Designing a minibinder for a DUF3806 domain-containing protein

The target is a DUF3806 domain-containing protein from Micrococcales.

Target sequence: MGILQRWRRRDDDGDHGEVAGRPVDDADLEHVEEVAARPLTGEEEARLESYRLRYAKHDIDPADLASIARAWSAALGRDDEAEAAEVVTVVATAVGDHLVGTGYRWVVSTDPFGTDLAVEPPRRGVPVVVRTLVAVRWMQREQGWIENVVGHLARAARR

Starting binder sequence: QIEKRLARYVLLRAEFFNEFSKIVRKNSNSPEEILKENDEAIDEIASSLREFLKERGISPKKIDKMVKFFAPNFVAFIYYLIR

Computed backbone of the complex, before any changes:
Amino acid sequence: MGILQRWRRRDDDGDHGEVAGRPVDDADLEHVEEVAARPLTGEEEARLESYRLRYAKHDIDPADLASIARAWSAALGRDDEAEAAEVVTVVATAVGDHLVGTGYRWVVSTDPFGTDLAVEPPRRGVPVVVRTLVAVRWMQREQGWIENVVGHLARAARR
Amino acid sequence: QIEKRLARYVLLRAEFFNEFSKIVRKNSNSPEEILKENDEAIDEIASSLREFLKERGISPKKIDKMVKFFAPNFVAFIYYLIR
Repeated sequence: MGILQRWRRRDDDGDHGEVAGRPVDDADLEHVEEVAARPLTGEEEARLESYRLRYAKHDIDPADLASIARAWSAALGRDDEAEAAEVVTVVATAVGDHLVGTGYRWVVSTDPFGTDLAVEPPRRGVPVVVRTLVAVRWMQREQGWIENVVGHLARAARR
Repeated sequence: QIEKRLARYVLLRAEFFNEFSKIVRKNSNSPEEILKENDEAIDEIASSLREFLKERGISPKKIDKMVKFFAPNFVAFIYYLIR
């Protein structure tokens, strides 16, 4: 719980708000029956690219799940809450890029919580909001999930 | 302005799905199997999530929409939230 409050206080890095547009309000909620997905705008693509520029600092190659897992494990080992927003953002971007390499595509997803970047499987399915995926694991301090979970998602996409 | 709203959105969404994960792990070593076969388990999870959101001050109307929106897809969420 305190971890998420620190993220809120890191407006510049942890917010990345230009990607998501506006929060979903009550009137919009009355009309939403399924997760709505749309293509990224040019501005949203530029924001995503800015996250990718952070891979080098963390020795991440998104094609290599082991490199992503090493960056994750190192960040948990440092146990530095000041890094949380950076780590979640860069790892989520890498997971999303890895899945795109397997057939997913980047989309902007809207649901009752709001709008965020996600990756959508090649067949119609529930978009994966990558920041949620990773943020939940940071809250849990979970090690060792990336190769298993992301590998499973990649195999599911082949169906 | 938009950046701040996105930050609150991301945080609340993560908290919701973290709670989902905790509830499912408490109730099963095989959460996929239970959720596919047990409507009562799905209802229990939905009820627990409603209470979680109520404790956080979310309005009853919004709680209802959030839970009803996500409950049909709880099995799908296991694949990226729970091993």

All structures and binding outcomes here are predicted from modeled complexes, not measured.

Problem: How should the V10Q+K65R mutant rank against the starting binder in predicted binding?

Solution: Above it, so it becomes the parent sequence. Binder V10 lay against target R131, whereas Q10 hydrogen-bonds to target D116, an acid well suited to an amide partner. Binder position 65 trades a faint contact with target P112 for faint ones with E30, H31 and V32. The new hydrogen bond is the likelier cause, though neither mutation is tested alone.

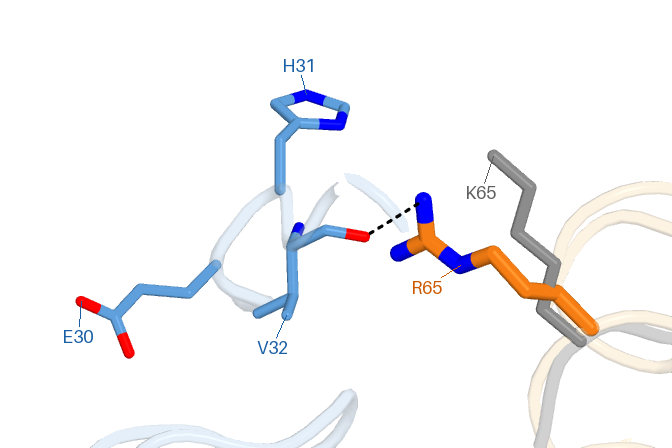
K65R near target E30, H31 and V32, with the old side chain gray, the new one orange and target residues blue. In every panel, a dashed line is a polar contact in that particular model; the text counts only contacts that most of the models share.

Problem: Does the I2A+F17L mutant retain less predicted affinity than the parent sequence?

Solution: Yes, far less. Binder position 2 has no stable target contact before or after. L17 still meets target T132, as F17 did, but the binder shifts. Leucine may fill that space less well than an aromatic ring, although the contacts do not explain so large a loss.

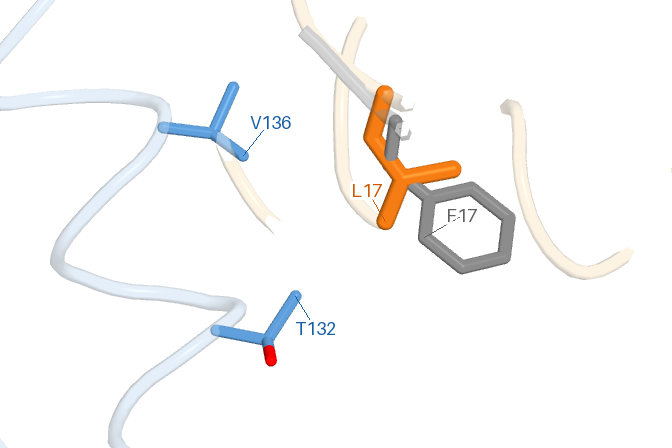
F17L beside target T132 and V136.

Problem: Does E15L+F16Y+F17R+K22R enhance predicted binding?

Solution: No, it reduces binding sharply, and the binder cannot be placed reliably. In the parent sequence, F16 rests on target F113 and F17 on target T132, while E15 only grazes target M139 and K22 makes no lasting contact. Adding a hydroxyl and a charge to the two packing residues may spoil their fit, but no single mutation can be blamed.

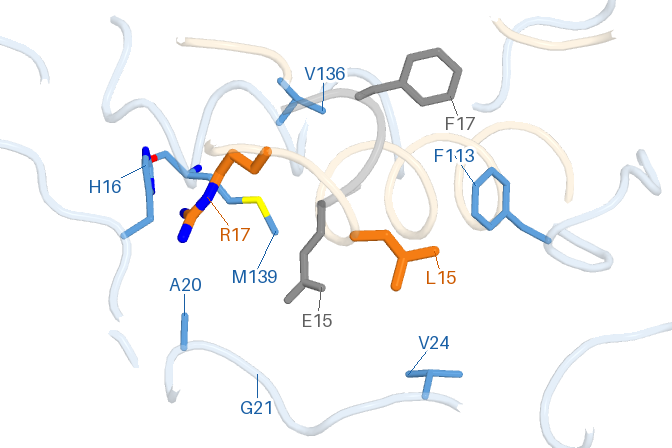
F17R and E15L overlaid on the parent pose, with target residues including F113, V136 and M139.

Problem: How does predicted binding shift, if at all, with I2E+N18L+K26V+Y80Q?

Solution: It hardly shifts, and the parent sequence stays. Binder L18 gives up the hydrogen bond from N18 to target Q140 but still lies against V136 and M139. Binder Q80 keeps a backbone hydrogen bond with target R137 and swaps contact with L153 for V128 and L133. Positions 2 and 26 remain off the target. Elsewhere, binder R25 loses its salt bridge to target E142 and binder D39 gains one to target R6, so losses and gains may cancel.

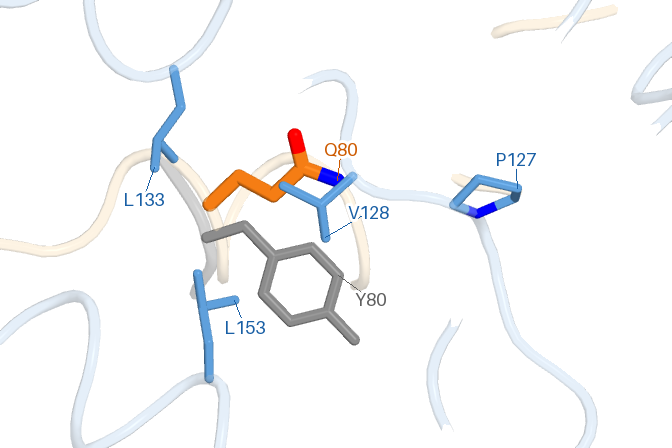
Y80Q among target P127, V128, L133 and L153.

Problem: Determine whether predicted binding rises after A41E.

Solution: No, it falls steeply. Neither residue at this position in the binder's third helix makes steady contact with the target, so the contacts offer no clear explanation. A larger, charged side chain might disturb the binder's own helix packing.

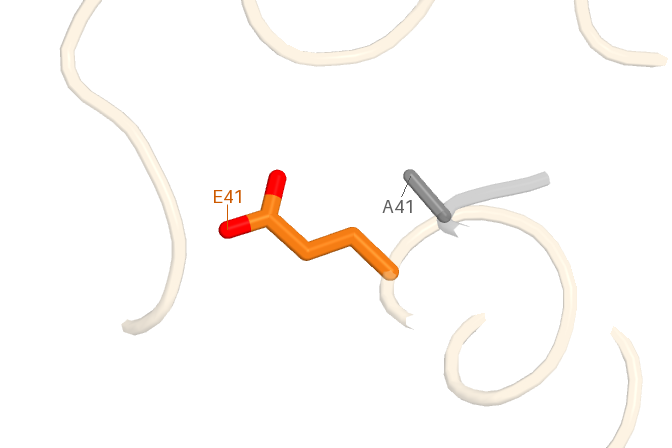
A41E, with no target residue close enough to be drawn.

Problem: True or false: I2T+K26E would cost the binder some of its predicted binding.

Solution: False; binding is about the same, and the parent sequence is kept. Neither binder position engages the target before or after, which probably explains why even a charge reversal at 26 is tolerated.

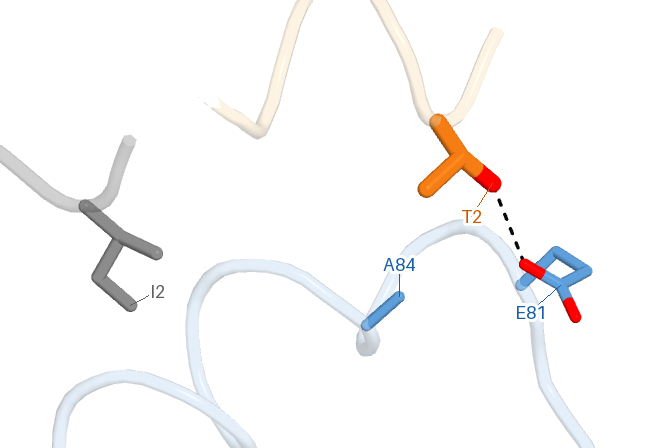
I2T near target E81 and A84.

Problem: Where should L11N+L12Q+K62F+Y80F rank against the parent sequence in predicted binding?

Solution: Far below it, with no dependable docked arrangement. Binder L12 had nestled against target V24, L29 and F113, a hydrophobic patch that glutamine probably suits poorly. Binder K62 had met target D26 and L29, Y80 had met L153 and R137, and L11 had no stable partner. Any of the four mutations could contribute.

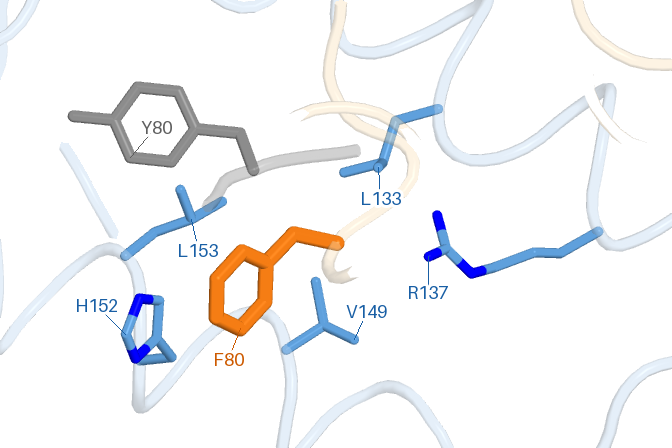
Y80F with target L133, R137, V149, H152 and L153.

Problem: Does the L81F mutant retain less predicted affinity than the parent sequence?

Solution: No, it holds more and becomes the new parent sequence. Binder L81 touched target V136 and made a backbone hydrogen bond with R137. F81 lacks that bond but spans target T132, L133 and V136, and neighboring binder Y80 gains a hydrogen bond to the backbone of target V126. The larger ring appears to cover this mostly nonpolar helix face more fully.

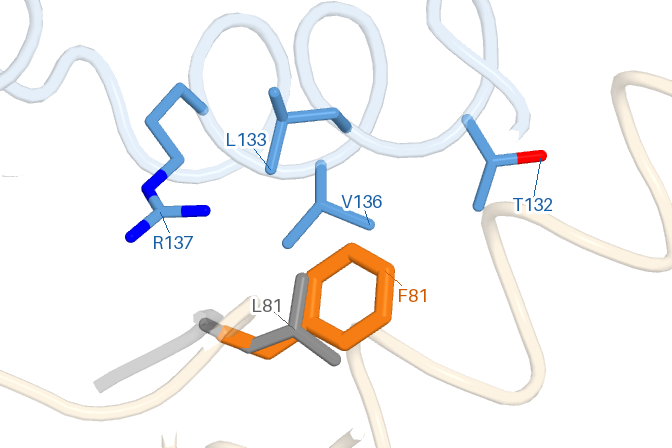
L81F against target T132, L133, V136 and R137.

Problem: Does I2K+N18S+F69E+I82V enhance predicted binding?

Solution: No, it reduces binding. Binder F69 covered target V35, D111, P112 and F113. E69 keeps only P112 of these and lies near target E34, where like charges may repel. Binder S18 loses the hydrogen bond to target Q140, and the bond between binder Q10 and target D116 also disappears. Position 2 stays free, and position 82 still just brushes target R137. F69E is a plausible culprit but is not isolated.

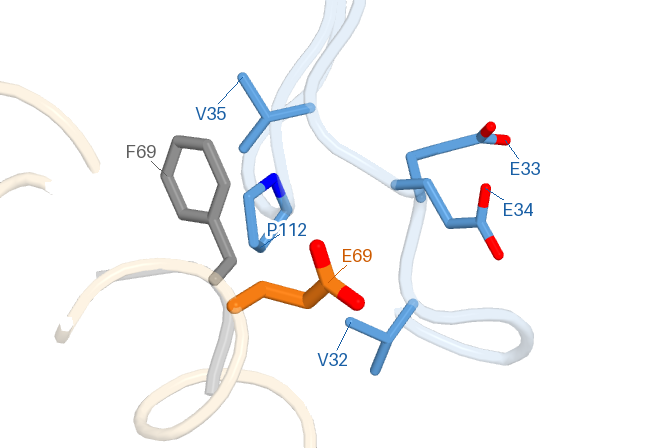
F69E near target V32, E33, E34, V35 and P112.

Problem: Which way, if any, does predicted binding shift with R25Q?

Solution: It shifts downward. Binder R25 formed a salt bridge with target E142, while the shorter, neutral Q25 finds no steady partner. The binder also moves, and its R13 loses a hydrogen bond to target T132. The charge pair probably helps, though the N18L-containing mutant lost it without a net cost.

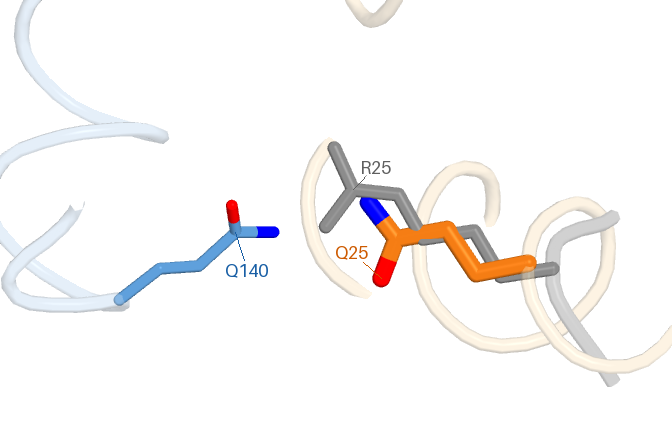
R25Q near target Q140.

Problem: Determine whether predicted binding rises after R13K+I58T.

Solution: No, it falls a long way, and no trustworthy complex emerges. Binder R13 made a salt bridge with target D111, hydrogen-bonded to T132 and lay against F113 and V129. Lysine keeps the charge but lacks the flat guanidinium group that can serve several partners at once. That is the likely problem, though I58T, away from the interface, could affect the binder's fold.

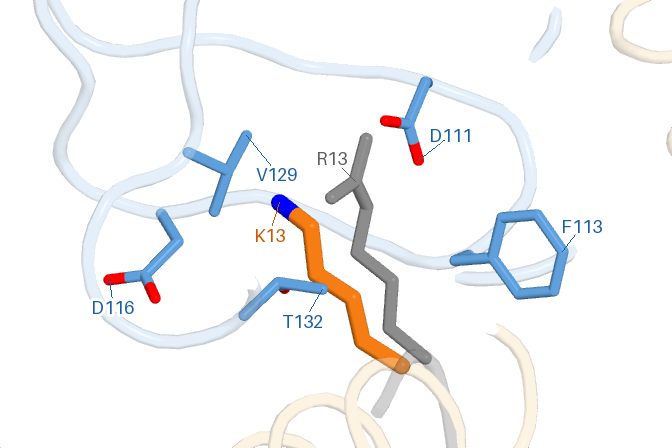
R13K overlaid on the parent pose, with target D111, F113, D116, V129 and T132.

Problem: True or false: R50M+F74I would cost the binder some of its predicted binding.

Solution: False; binding is roughly retained, and the parent sequence stands. Neither original binder residue held the target. M50 still does not, and I74 merely skims target L4, so there seems little to gain or lose.

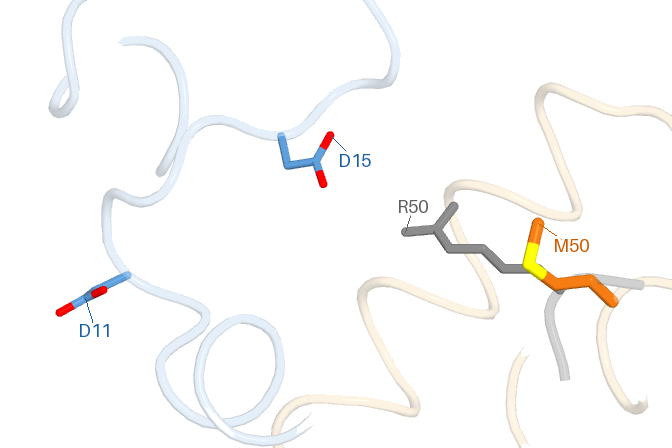
R50M with target D11 and D15.

Problem: How should Q1S+R5G+R65A+F69Y rank against the parent sequence in predicted binding?

Solution: Above it, and all four mutations are carried forward. Binder positions 1 and 5 had no steady contacts; now S1 forms a backbone-to-backbone hydrogen bond with target E81, and G5 lightly touches A85. Nearby, binder I2 reaches target W138 and binder L6 reaches target R131. Binder position 65 moves from target L29 to P112, and Y69 keeps all the partners of F69. Smaller residues may let the binder's N-terminus settle closer, though the credit belongs to the set.

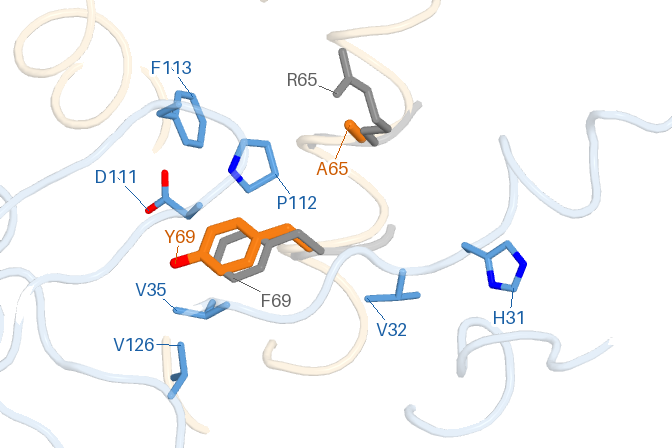
F69Y and R65A with target residues including V35, D111, P112 and F113.

Problem: Does the L12Y+D39N+P72L+F77L mutant retain less predicted affinity than the parent sequence?

Solution: Yes, much less. Binder L77 loses the contact that F77 made with target V126. Y12 stays on target F113 as L12 did, but binder Y9 slips off it. L72 makes a new, glancing contact with target E33, and position 39 remains free. Losing the ring at 77, or a proline that may shape the binder's loop, could account for the drop.

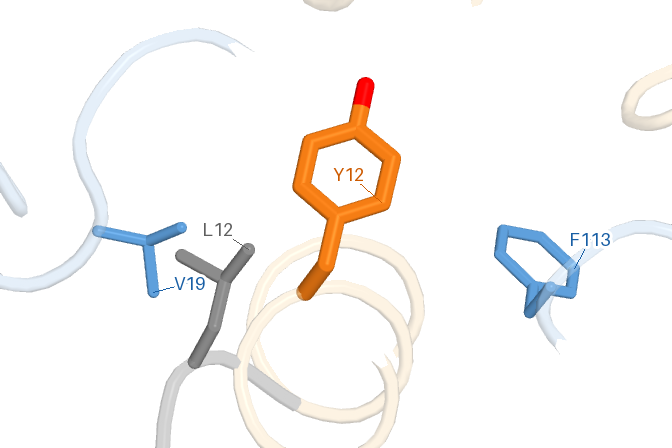
L12Y beside target V19 and F113.

Problem: Does R25K+D39K+M66K+K68A enhance predicted binding?

Solution: No, it greatly reduces binding. Binder K25 preserves the salt bridge to target E142 and adds a hydrogen bond to Q140, while positions 39 and 68 stay clear of the target. Binder M66 had rested on target F113, but K66 lies against E34 instead, and binder A65 and Y69 both lose target P112. A charge at 66 may pull this helix off its hydrophobic patch, though M66K is not tested alone.

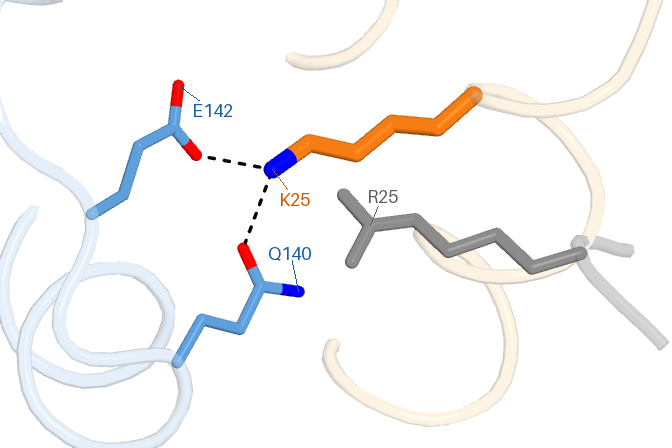
R25K near target Q140 and E142.

The best design combines V10Q+K65R, L81F and Q1S+R5G+R65A+F69Y, leaving alanine at 65. Its modeled interface is confident, and its predicted binding is far better than the starting binder's.

Final binder sequence: SIEKGLARYQLLRAEFFNEFSKIVRKNSNSPEEILKENDEAIDEIASSLREFLKERGISPKKIDAMVKYFAPNFVAFIYYFIR

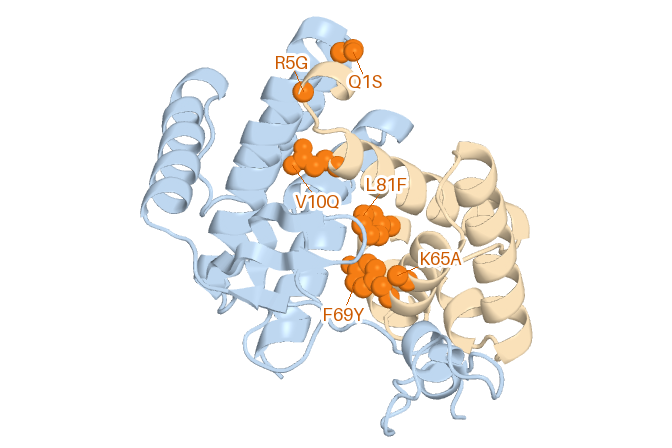
The whole final complex, with the target pale blue, the binder pale orange and side chains that differ from the start as orange spheres.

The predictions favor a binder that surrounds target P112 and F113 with nonpolar or aromatic side chains, here Y9, L12, F16, M66 and Y69. Beside that patch, they favor arginine at binder position 13, pairing with target D111 and D116, and glutamine at 10, bonding to D116. A positive residue at binder position 25 suits target E142, while binder N18 and S21 supply hydrogen bonds to target Q140.

The predictions also favor aromatic rings at binder position 77, against target V126, and at 81, against target T132, L133 and V136, with small residues at 1, 5 and 65 accepted as a group. Changes to avoid include glutamate at binder position 41 and, judging from combined mutations, charges at 66 or 69, a polar residue at 12, and replacing R13 or F17.